Side-chain substitutions in an antibody Fv against a FadR family regulator

The starting design was an antibody Fv set against the helices of a FadR family transcriptional regulator from Nordella sp. HKS 07, or possibly a single domain of that protein. All structures and changes in binding described here came from computation, not experiment.

Target sequence: MRQVSERTARKSKVKLQAIAGALQPVNAGVAQSVVEQILDLVRTGMLRSGDRLPSERELIEILNISRPSLREAIRALSTLGVVETHHGGGGLCHRP

Starting design: VH: QVQLVQSGAEVKKPGASVKVSCKASGYTSPYYSIHWVRQAPGQGLEWIGKIRPGDGKTHFNQKFEDRATLTVDRSTSTVYMELSSLRSEDTAVYYCAKVEALGSAYWGQGTTVTVSS VL: DIQMTQSPSSLSASVGDRVTITCRTSGNILGLLAWYQQKPGKAPKLLIYNAKRLQDAVPSRFSGSGSGTDYTLTISSLQPEDFATYYCQHYFELPLTFGGGTKVEIK

Backbone model:
């Protein structure tokens, strides 16, 4: 039980790190670039159903964007059904 | 290969209802939506609404919300669009389309609905 | 609601011409835009999704570009089979809306 739990947690952390590493900073905080990058991760198979995205705070740092621009992008992706937020806030995951 | 096959042409009188079917074959993502779009003769395309077959959740263009109903029969992979209180301006070709978030779109062949006195 | 304004409404061109069709939106749609081709009596066919991604099996002479509120479909070398009406359509928010169409006629 403990080794399976540790292995599952390690696998999730490795996947999250791979996703975060595939994201690129945007110039001038363009929300469209964020939408494009996340959709490209889905298209290439890097982001799959149930995978987690970095938190909003992490995404702001990784992408070098404002919180309003990130929220604009996330709202559009949520309307498309590509992402959803976890209960309790803070986490995002891909939903196809 | 994804295919959407729609029911045949309909001729209706004003005030009647029409129910158009859209049967999906082939398999893609389980999270797809079926959209309904119409095109009046010589006119552009107008979105009616969508249904997610997995849970039956619907969204409608406000213009049609009080007259349009979308339903699904999961056992036959068939979606239905019903439009009530028909008027002559509802004369159009009605299309169903399967849309995935990654821009894949497959369209049915269209169903001509003619509303005339 | 997001309104889609296509221009021109029609055009005539020769085989081999470069054709440009524009779509302007009433609000930022973040590149969530598709281009369709429709021939008489047929259902629309998806050409371009997410503003610039070419749908599978669509010839490479078709390309899309744009951001924010301004989007463009380009046919680099018009072919006889490209006679059709072209529509833009956004999926940024509900309701989904289409442009009024651009009819491309071959001289």
């Amino acid at each position: 039980m403990r080794q399976v739990s540790e292995r599952t947690a390690r696998k999730s952390k490795v996947k999250l790190q791979a996703i975060a590493g595939a994201l690129q900073p945007v110039n001038a905080g363009v929300a469209q670039s964020v939408v494009e990058q996340i959709l490209d991760l889905v298209r290439t198979g890097m982001l799959r159903s149930g995978d987690r995205l970095p938190s909003e705070r992490e995404l702001i740092e990784i992408l070098n964007i404002s919180r309003p621009s990130l929220r604009e992008a996330i709202r559009a992706l949520s309307t498309l059904g590509v992402v959803e937020t976890h209960h309790g806030g803070g986490g995002l995951c891909h939903r196809p | 290969q994804v295919q959407l096959v729609q029911s045949g042409a309909e001729v209706k009188k004003p005030g009647a209802s029409v129910k158009v079917s859209c049967k999906a074959s082939g398999y893609t993502s389980p999270y797809y939506s079926i959209h309904w779009v119409r095109q009046a003769p010589g006119q552009g395309l107008e979105w009616i609404g969508k249904i997610r077959p997995g849970d039956g959740k619907t969204h409608f263009n406000q213009k049609f919300e009080d007259r349009a109903t979308l339903t699904v029969d999961r056992s036959t992979s068939t979606v239905y669009m019903e439009l009530s209180s028909l008027r002559s301006e509802d004369t159009a070709v009605y299309y169903c389309a399967k849309v995935e978030a990654l821009g894949s779109a497959y369209w049915g062949q269209g169903t001509t609905v003619t509303v005339s006195s | 609601d997001i309104q889609m304004t296509q221009s021109p409404s029609s055009l005539s061109a020769s085989v081999g011409d470069r054709v440009t069709i524009t779509c302007r939106t009433s609000g930022n749609i973040l590149g969530l835009l598709a281009w369709y081709q429709q021939k008489p009596g047929k259902a629309p066919k998806l050409l371009i999704y997410n503003a610039k991604r070419l749908q599978d099996a669509v010839p490479s002479r078709f390309s899309g570009s744009g951001s924010g509120t301004d989007y463009t479909l380009t046919i680099s070398s018009l072919q006889p089979e490209d006679f059709a009406t072209y529509y833009c359509q956004h999926y940024f928010e509900l309701p989904l809306t289409f442009g009024g169409g651009t009819k491309v006629e071959i001289k």

Residues are numbered sequentially along each chain. Binder residues carry the prefix VH or VL, and those without a prefix belong to the target.

VL made most of the contacts. In CDR-L1, VL L30 lay against A31, Q32, V35 and E72, and VL L32 against V35 and L80. The backbones of VL G31 and the framework residues VL G66 and VL G68 hydrogen-bonded to Q32. CDR-L2 supplied salt bridges from VL K52 to E36 and from VL R53 to D40, while in CDR-L3, VL Y91 met L80 and VL F92 met A76. From the other chain, VH Y31 rested on P96 and VH L102 on V42. Each mutant was made from, and compared with, the best design so far, called the working design.

The substitution VL K52→I was predicted to make the binder inferior to the starting design. Lysine had paired its positive charge with E36, which the hydrocarbon side chain of isoleucine cannot do. The mutant could not be placed reliably on the target, so the lost salt bridge was a likely explanation but no more. Lysine was kept.

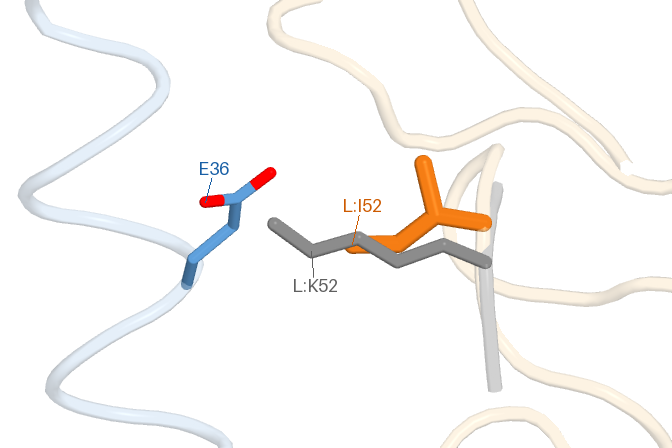
VL K52→I beside target E36, with the old side chain in gray, the new one in orange and the target in blue. Dashes in these pictures mark polar contacts in a single prediction; the text counts only contacts that most of the models share.

Together, VH Y31→F and VL L30→V greatly decreased the predicted affinity. No dependable binding arrangement emerged. The first substitution removed only a hydroxyl from the ring on P96, whereas the second shortened a side chain that had spanned two target helices. The shortening seemed the likelier cause, although the pair could not be separated. Neither was retained.

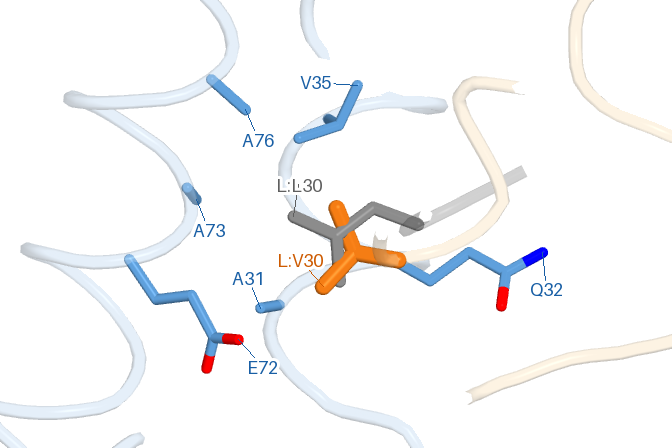
VL L30→V among target A31, Q32, V35 and E72.

With VH Y31→R and VL L32→P, computed binding went down sharply. Again the position of the Fv was uncertain. Arginine put a charge where a ring had met P96. Proline removed the leucine that had covered V35 and L80, and it also restricts the backbone, here next to the hydrogen bond from VL G31. Either could have done harm, and both were dropped.

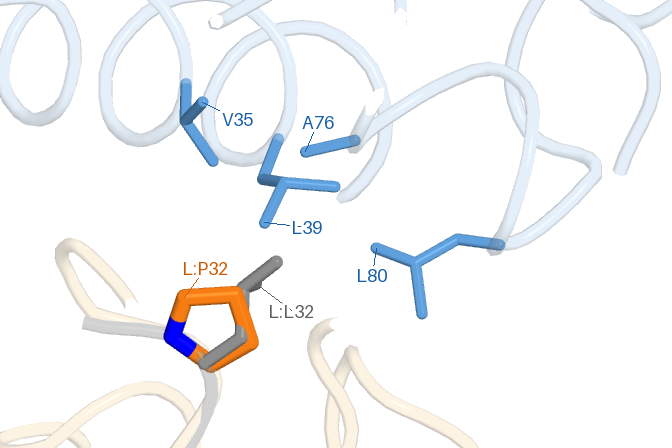
VL L32→P laid onto the earlier design's pose, near target V35 and L80.

For VH A101→W with VH L102→W, both in CDR-H3, the predicted trend in binding was flat. Alanine had made no lasting contact, but VH W101 reached L80, and VH W102 extended the leucine's contact with V42 to L39, R43 and V82. This largely nonpolar surface thus had room for big rings, yet covering more of it brought no evident gain. The working design stayed as it was.

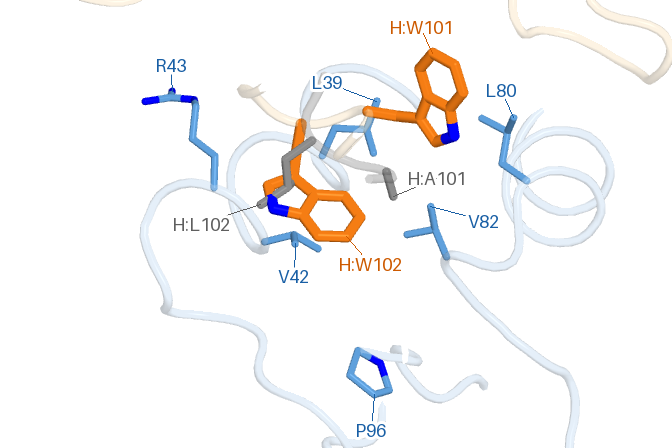
VH A101→W and VH L102→W against target L39, V42, R43, L80 and V82.

The combination of VH L102→I, VL G31→V and VL F92→V appeared inconsequential for modelled binding. Isoleucine sat on V42 as leucine had. VL V31 leaned on Q32 and E36 in place of the glycine's backbone hydrogen bond, and the bond from VL G66 to Q32 also disappeared. VL V92 only grazed A76 and T79. New packing may have offset these losses, but none of the substitutions was adopted.

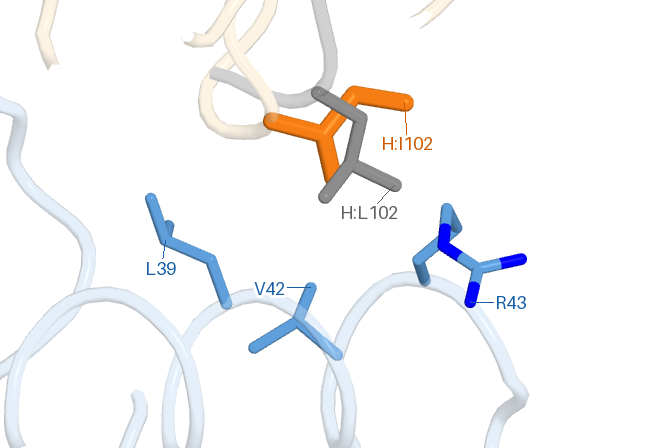
VH L102→I near target L39, V42 and R43.

VH Y31→L with VL L30→F was expected to make the binder far inferior to the working design. The mutant found no well-defined seat on the target. It had given up the ring on P96 and had placed a broad, rigid ring where leucine fitted between V35 and E72. This comparison alone could not apportion the blame, and the pair was discarded.

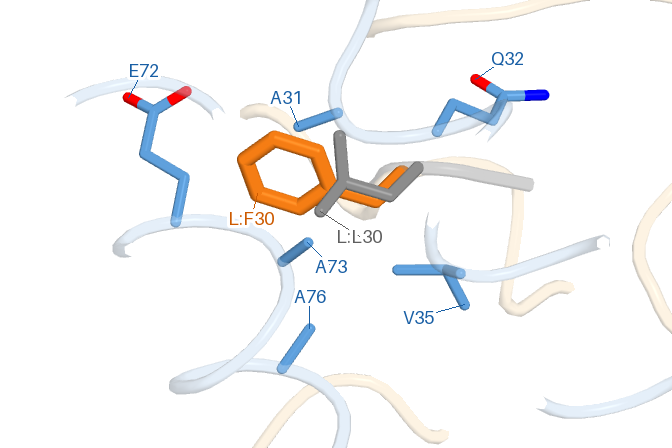
VL L30→F among target A31, Q32, V35 and E72.

Introducing VL R53→N and VL E93→H decreased the computed affinity. Arginine had formed a salt bridge with D40, despite the like charge of R43 nearby, and the shorter, neutral asparagine held no contact at all. VL H93 brushed T79 just as the glutamate had. The contacts therefore pointed to the lost bridge, suggesting that it was worth more than the repulsion cost. Both original residues remained.

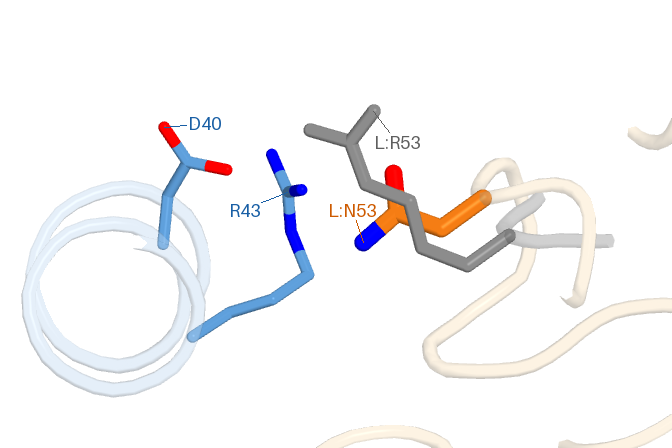
VL R53→N near target D40 and R43.

With VL K52→N alone, predicted binding went down. Asparagine made only marginal contact with E36. Since polar asparagine and nonpolar isoleucine had both fallen short, the position seemed to need the reach and positive charge of lysine, which was kept.

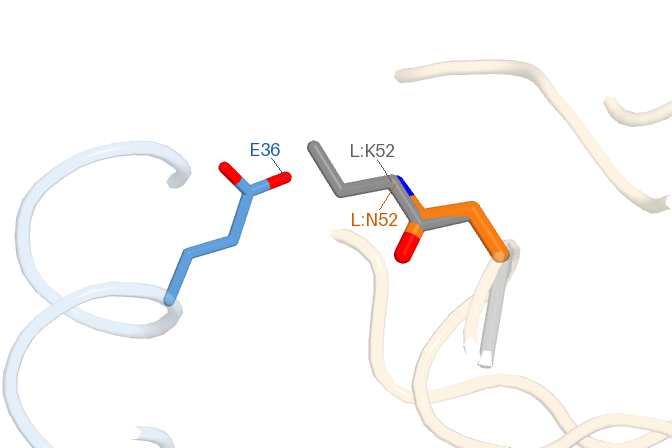
VL K52→N beside target E36.

For VL L30→F on its own, the predicted direction was steeply downward. The complex could no longer be modelled with confidence. This substitution was thus enough to cause a large loss without any change at VH Y31. Phenylalanine is hydrophobic like leucine, so the difficulty probably lay in its size and shape. Leucine stayed.

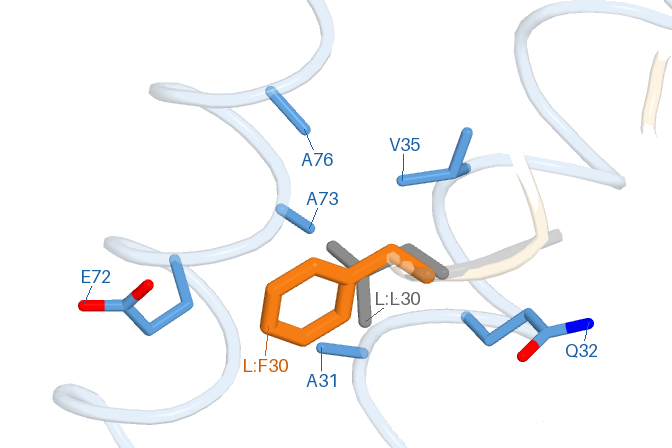
VL L30→F alone, facing target A31, Q32, V35 and E72.

The set VH Y31→M, VH A101→I and VH L102→V appeared beneficial to computed binding. Methionine gave up the contact with P96 and found no stable replacement. VH V102 preserved the contact with V42, and VH I101 reached L39 and V82, which alanine had left untouched. That new hydrophobic packing was a plausible source of the gain. Because the tryptophans had added contacts to no advantage, fit may have mattered more than area, though no substitution was tested singly. All three entered the working design.

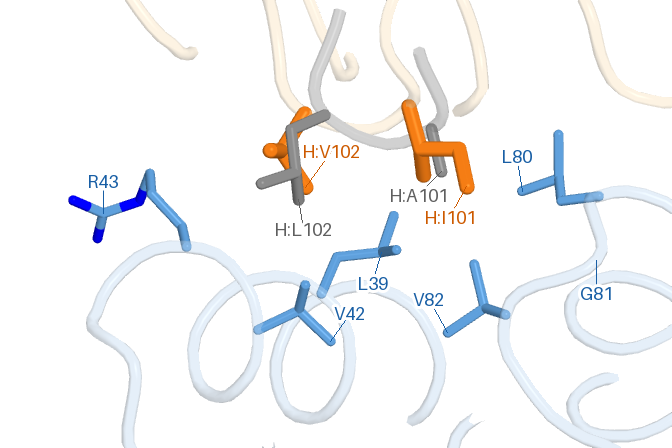
VH A101→I and VH L102→V against target L39, V42 and V82.

Made in this new background, VL K52→N was predicted to leave the binder inferior to the working design. Once more, a salt bridge to E36 dwindled to a glancing contact. The changes in VH had apparently not made that charge pair dispensable, and lysine was retained.

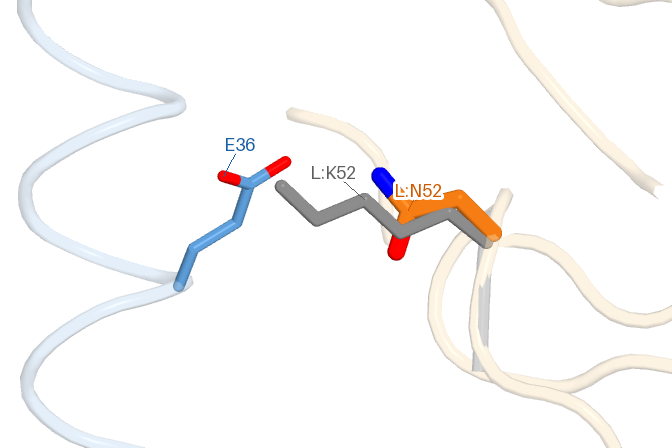
VL K52→N in the new background, beside target E36.

In CDR-L3, VL F92→Y with VL L94→P increased the predicted affinity. Tyrosine lay on A76 as phenylalanine had, and proline lightly touched T79, where leucine had made no persistent contact. Such small differences did not explain the gain. Proline may have stiffened the loop, or the added hydroxyl may have suited the polar surroundings of R75. Both substitutions were carried forward.

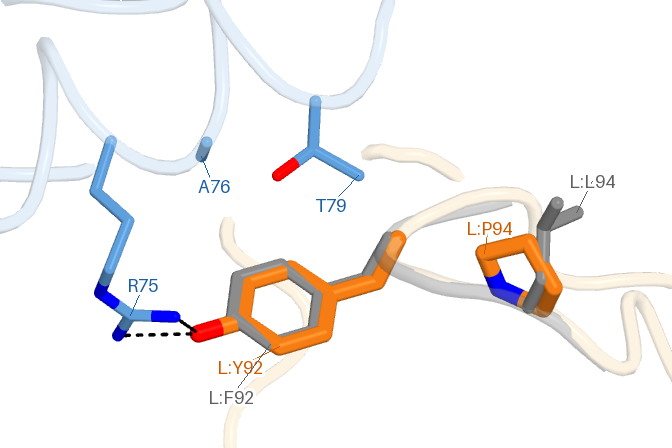
VL F92→Y and VL L94→P near target R75, A76 and T79.

With VH R52→K, VL L30→G and VL N50→L, modelled binding fell a long way. No reliable complex was obtained. Lysine kept the positive charge that had stood near R95, and the asparagine had only skimmed L39. Glycine, however, removed the entire side chain that had lain against A31, Q32, V35 and E72, making it the leading suspect. The mutant was set aside.

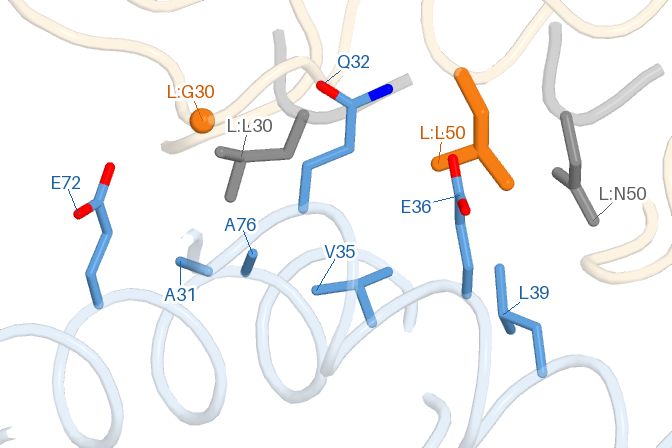
VL L30→G and VL N50→L near target A31, Q32, V35, L39 and E72.

For VL N28→T with VL L30→G, the computed trend was strongly downward. Here too the placement of the Fv was unresolved. VL N28 had scarcely reached E72, so its replacement seemed the lesser change. Two large losses now shared the same glycine, which strengthened the inference that the leucine anchored CDR-L1. Neither substitution was kept.

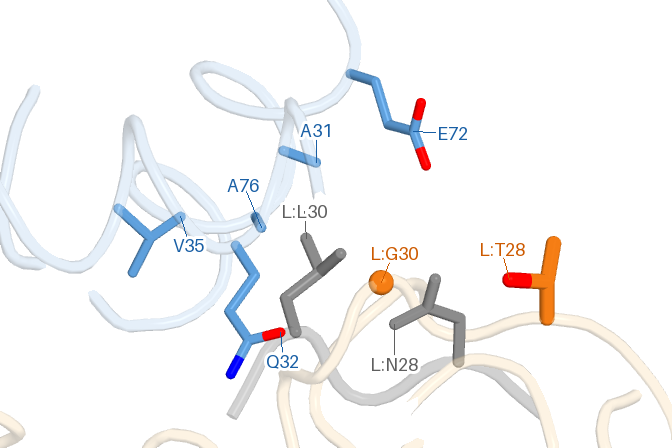
VL N28→T and VL L30→G near target A31, Q32, V35 and E72.

VH V102→I with VL L30→F appeared detrimental to predicted binding. This time the modelled complex held together. Isoleucine matched the valine's contacts with V42 and R43, but VL F30 touched A31, E72 and A76 and missed Q32 and V35. Elsewhere, VL L32 lost V35 and VH I101 lost V82, although VL Y92 gained T79. The ring may have shifted the Fv away from its hydrophobic contacts, in keeping with its earlier effect. The working design was unchanged.

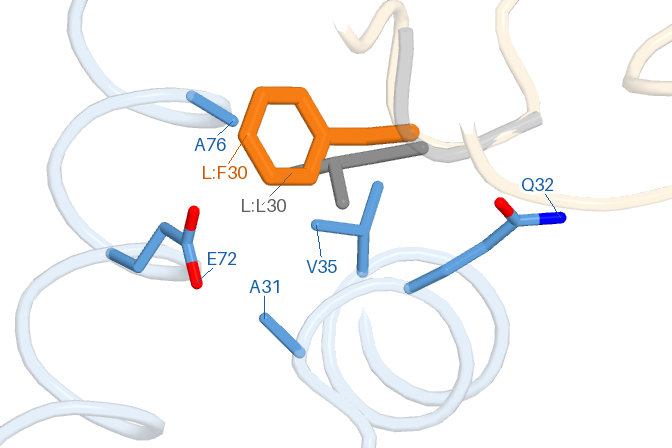
VL L30→F among target A31, Q32, V35, E72 and A76.

VL Y91→H was predicted to make the binder superior to the working design. By this stage the tyrosine was only just in contact with L80, and the same was true of histidine, so the direct contacts offered no explanation. The smaller ring may have let CDR-L3 settle differently. Histidine was carried forward.

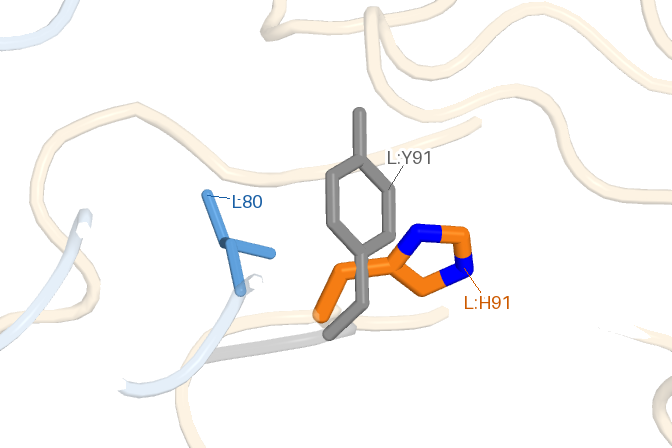
VL Y91→H beside target L80.

Combining VL G31→A, VL Y49→V and VL Y92→K greatly decreased the expected affinity. Alanine touched Q32 but lacked the glycine's backbone hydrogen bond, and valine lost the framework tyrosine's contact with R43. In the working design VL Y92 now hydrogen-bonded to R75, whereas lysine lay on A76 and brought a like charge toward that arginine. VL L30 also lost V35, and the bridge from VL K52 to E36 broke. A new hydrogen bond from VH K50 to the backbone of T79 and closer contact of VL P94 with that residue evidently did not compensate. Since valine at VL position 31 had been tolerated in another combination, losing the glycine was not a sufficient explanation. None of the three was kept.

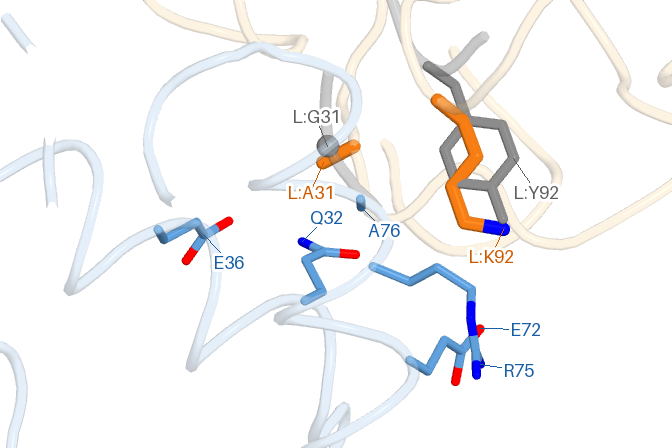
VL G31→A and VL Y92→K near target Q32, R75 and A76.

The best design overall carried VH Y31→M, VH A101→I, VH L102→V, VL Y91→H, VL F92→Y and VL L94→P. It was predicted to bind far better than the starting design, and its interface was modelled with confidence.

Final design: VH: QVQLVQSGAEVKKPGASVKVSCKASGYTSPMYSIHWVRQAPGQGLEWIGKIRPGDGKTHFNQKFEDRATLTVDRSTSTVYMELSSLRSEDTAVYYCAKVEIVGSAYWGQGTTVTVSS VL: DIQMTQSPSSLSASVGDRVTITCRTSGNILGLLAWYQQKPGKAPKLLIYNAKRLQDAVPSRFSGSGSGTDYTLTISSLQPEDFATYYCQHHYEPPLTFGGGTKVEIK

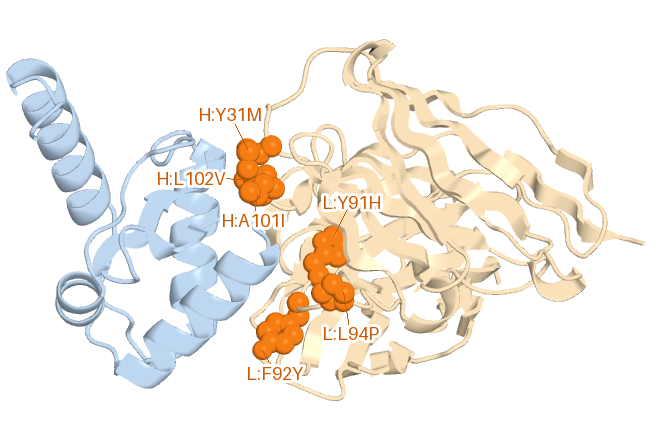
The whole final complex, with the target in pale blue, the binder in pale orange and side chains that differ from the start as orange spheres.

For this target, the predictions favored a hydrophobic anchor flanked by charge pairs. The anchor was VL L30, set against A31, Q32, V35 and E72, with VL L32 covering V35 and L80 and backbone hydrogen bonds holding Q32. The acidic E36 and D40 called for long, positive side chains, supplied by VL K52 and VL R53. On the nonpolar surface around V42, G81 and V82, the favored design used the compact, branched VH I101 and VH V102, and tryptophans offered no advantage.

The target's arginines found other partners in the final model. R75 hydrogen-bonded to VL Y92 and formed a salt bridge with VL E93, R95 paired with VH D55 and touched VH M31 and VH R52, and R43 lay against VL Y49. These contacts were not tested singly. The predictions also favored histidine at VL position 91, for reasons that remained unclear. They argued most consistently against replacing VL L30 with something smaller or aromatic and against removing the charge of VL K52. Less firmly, they argued against a neutral residue opposite D40, proline in place of VL L32 and lysine near R75.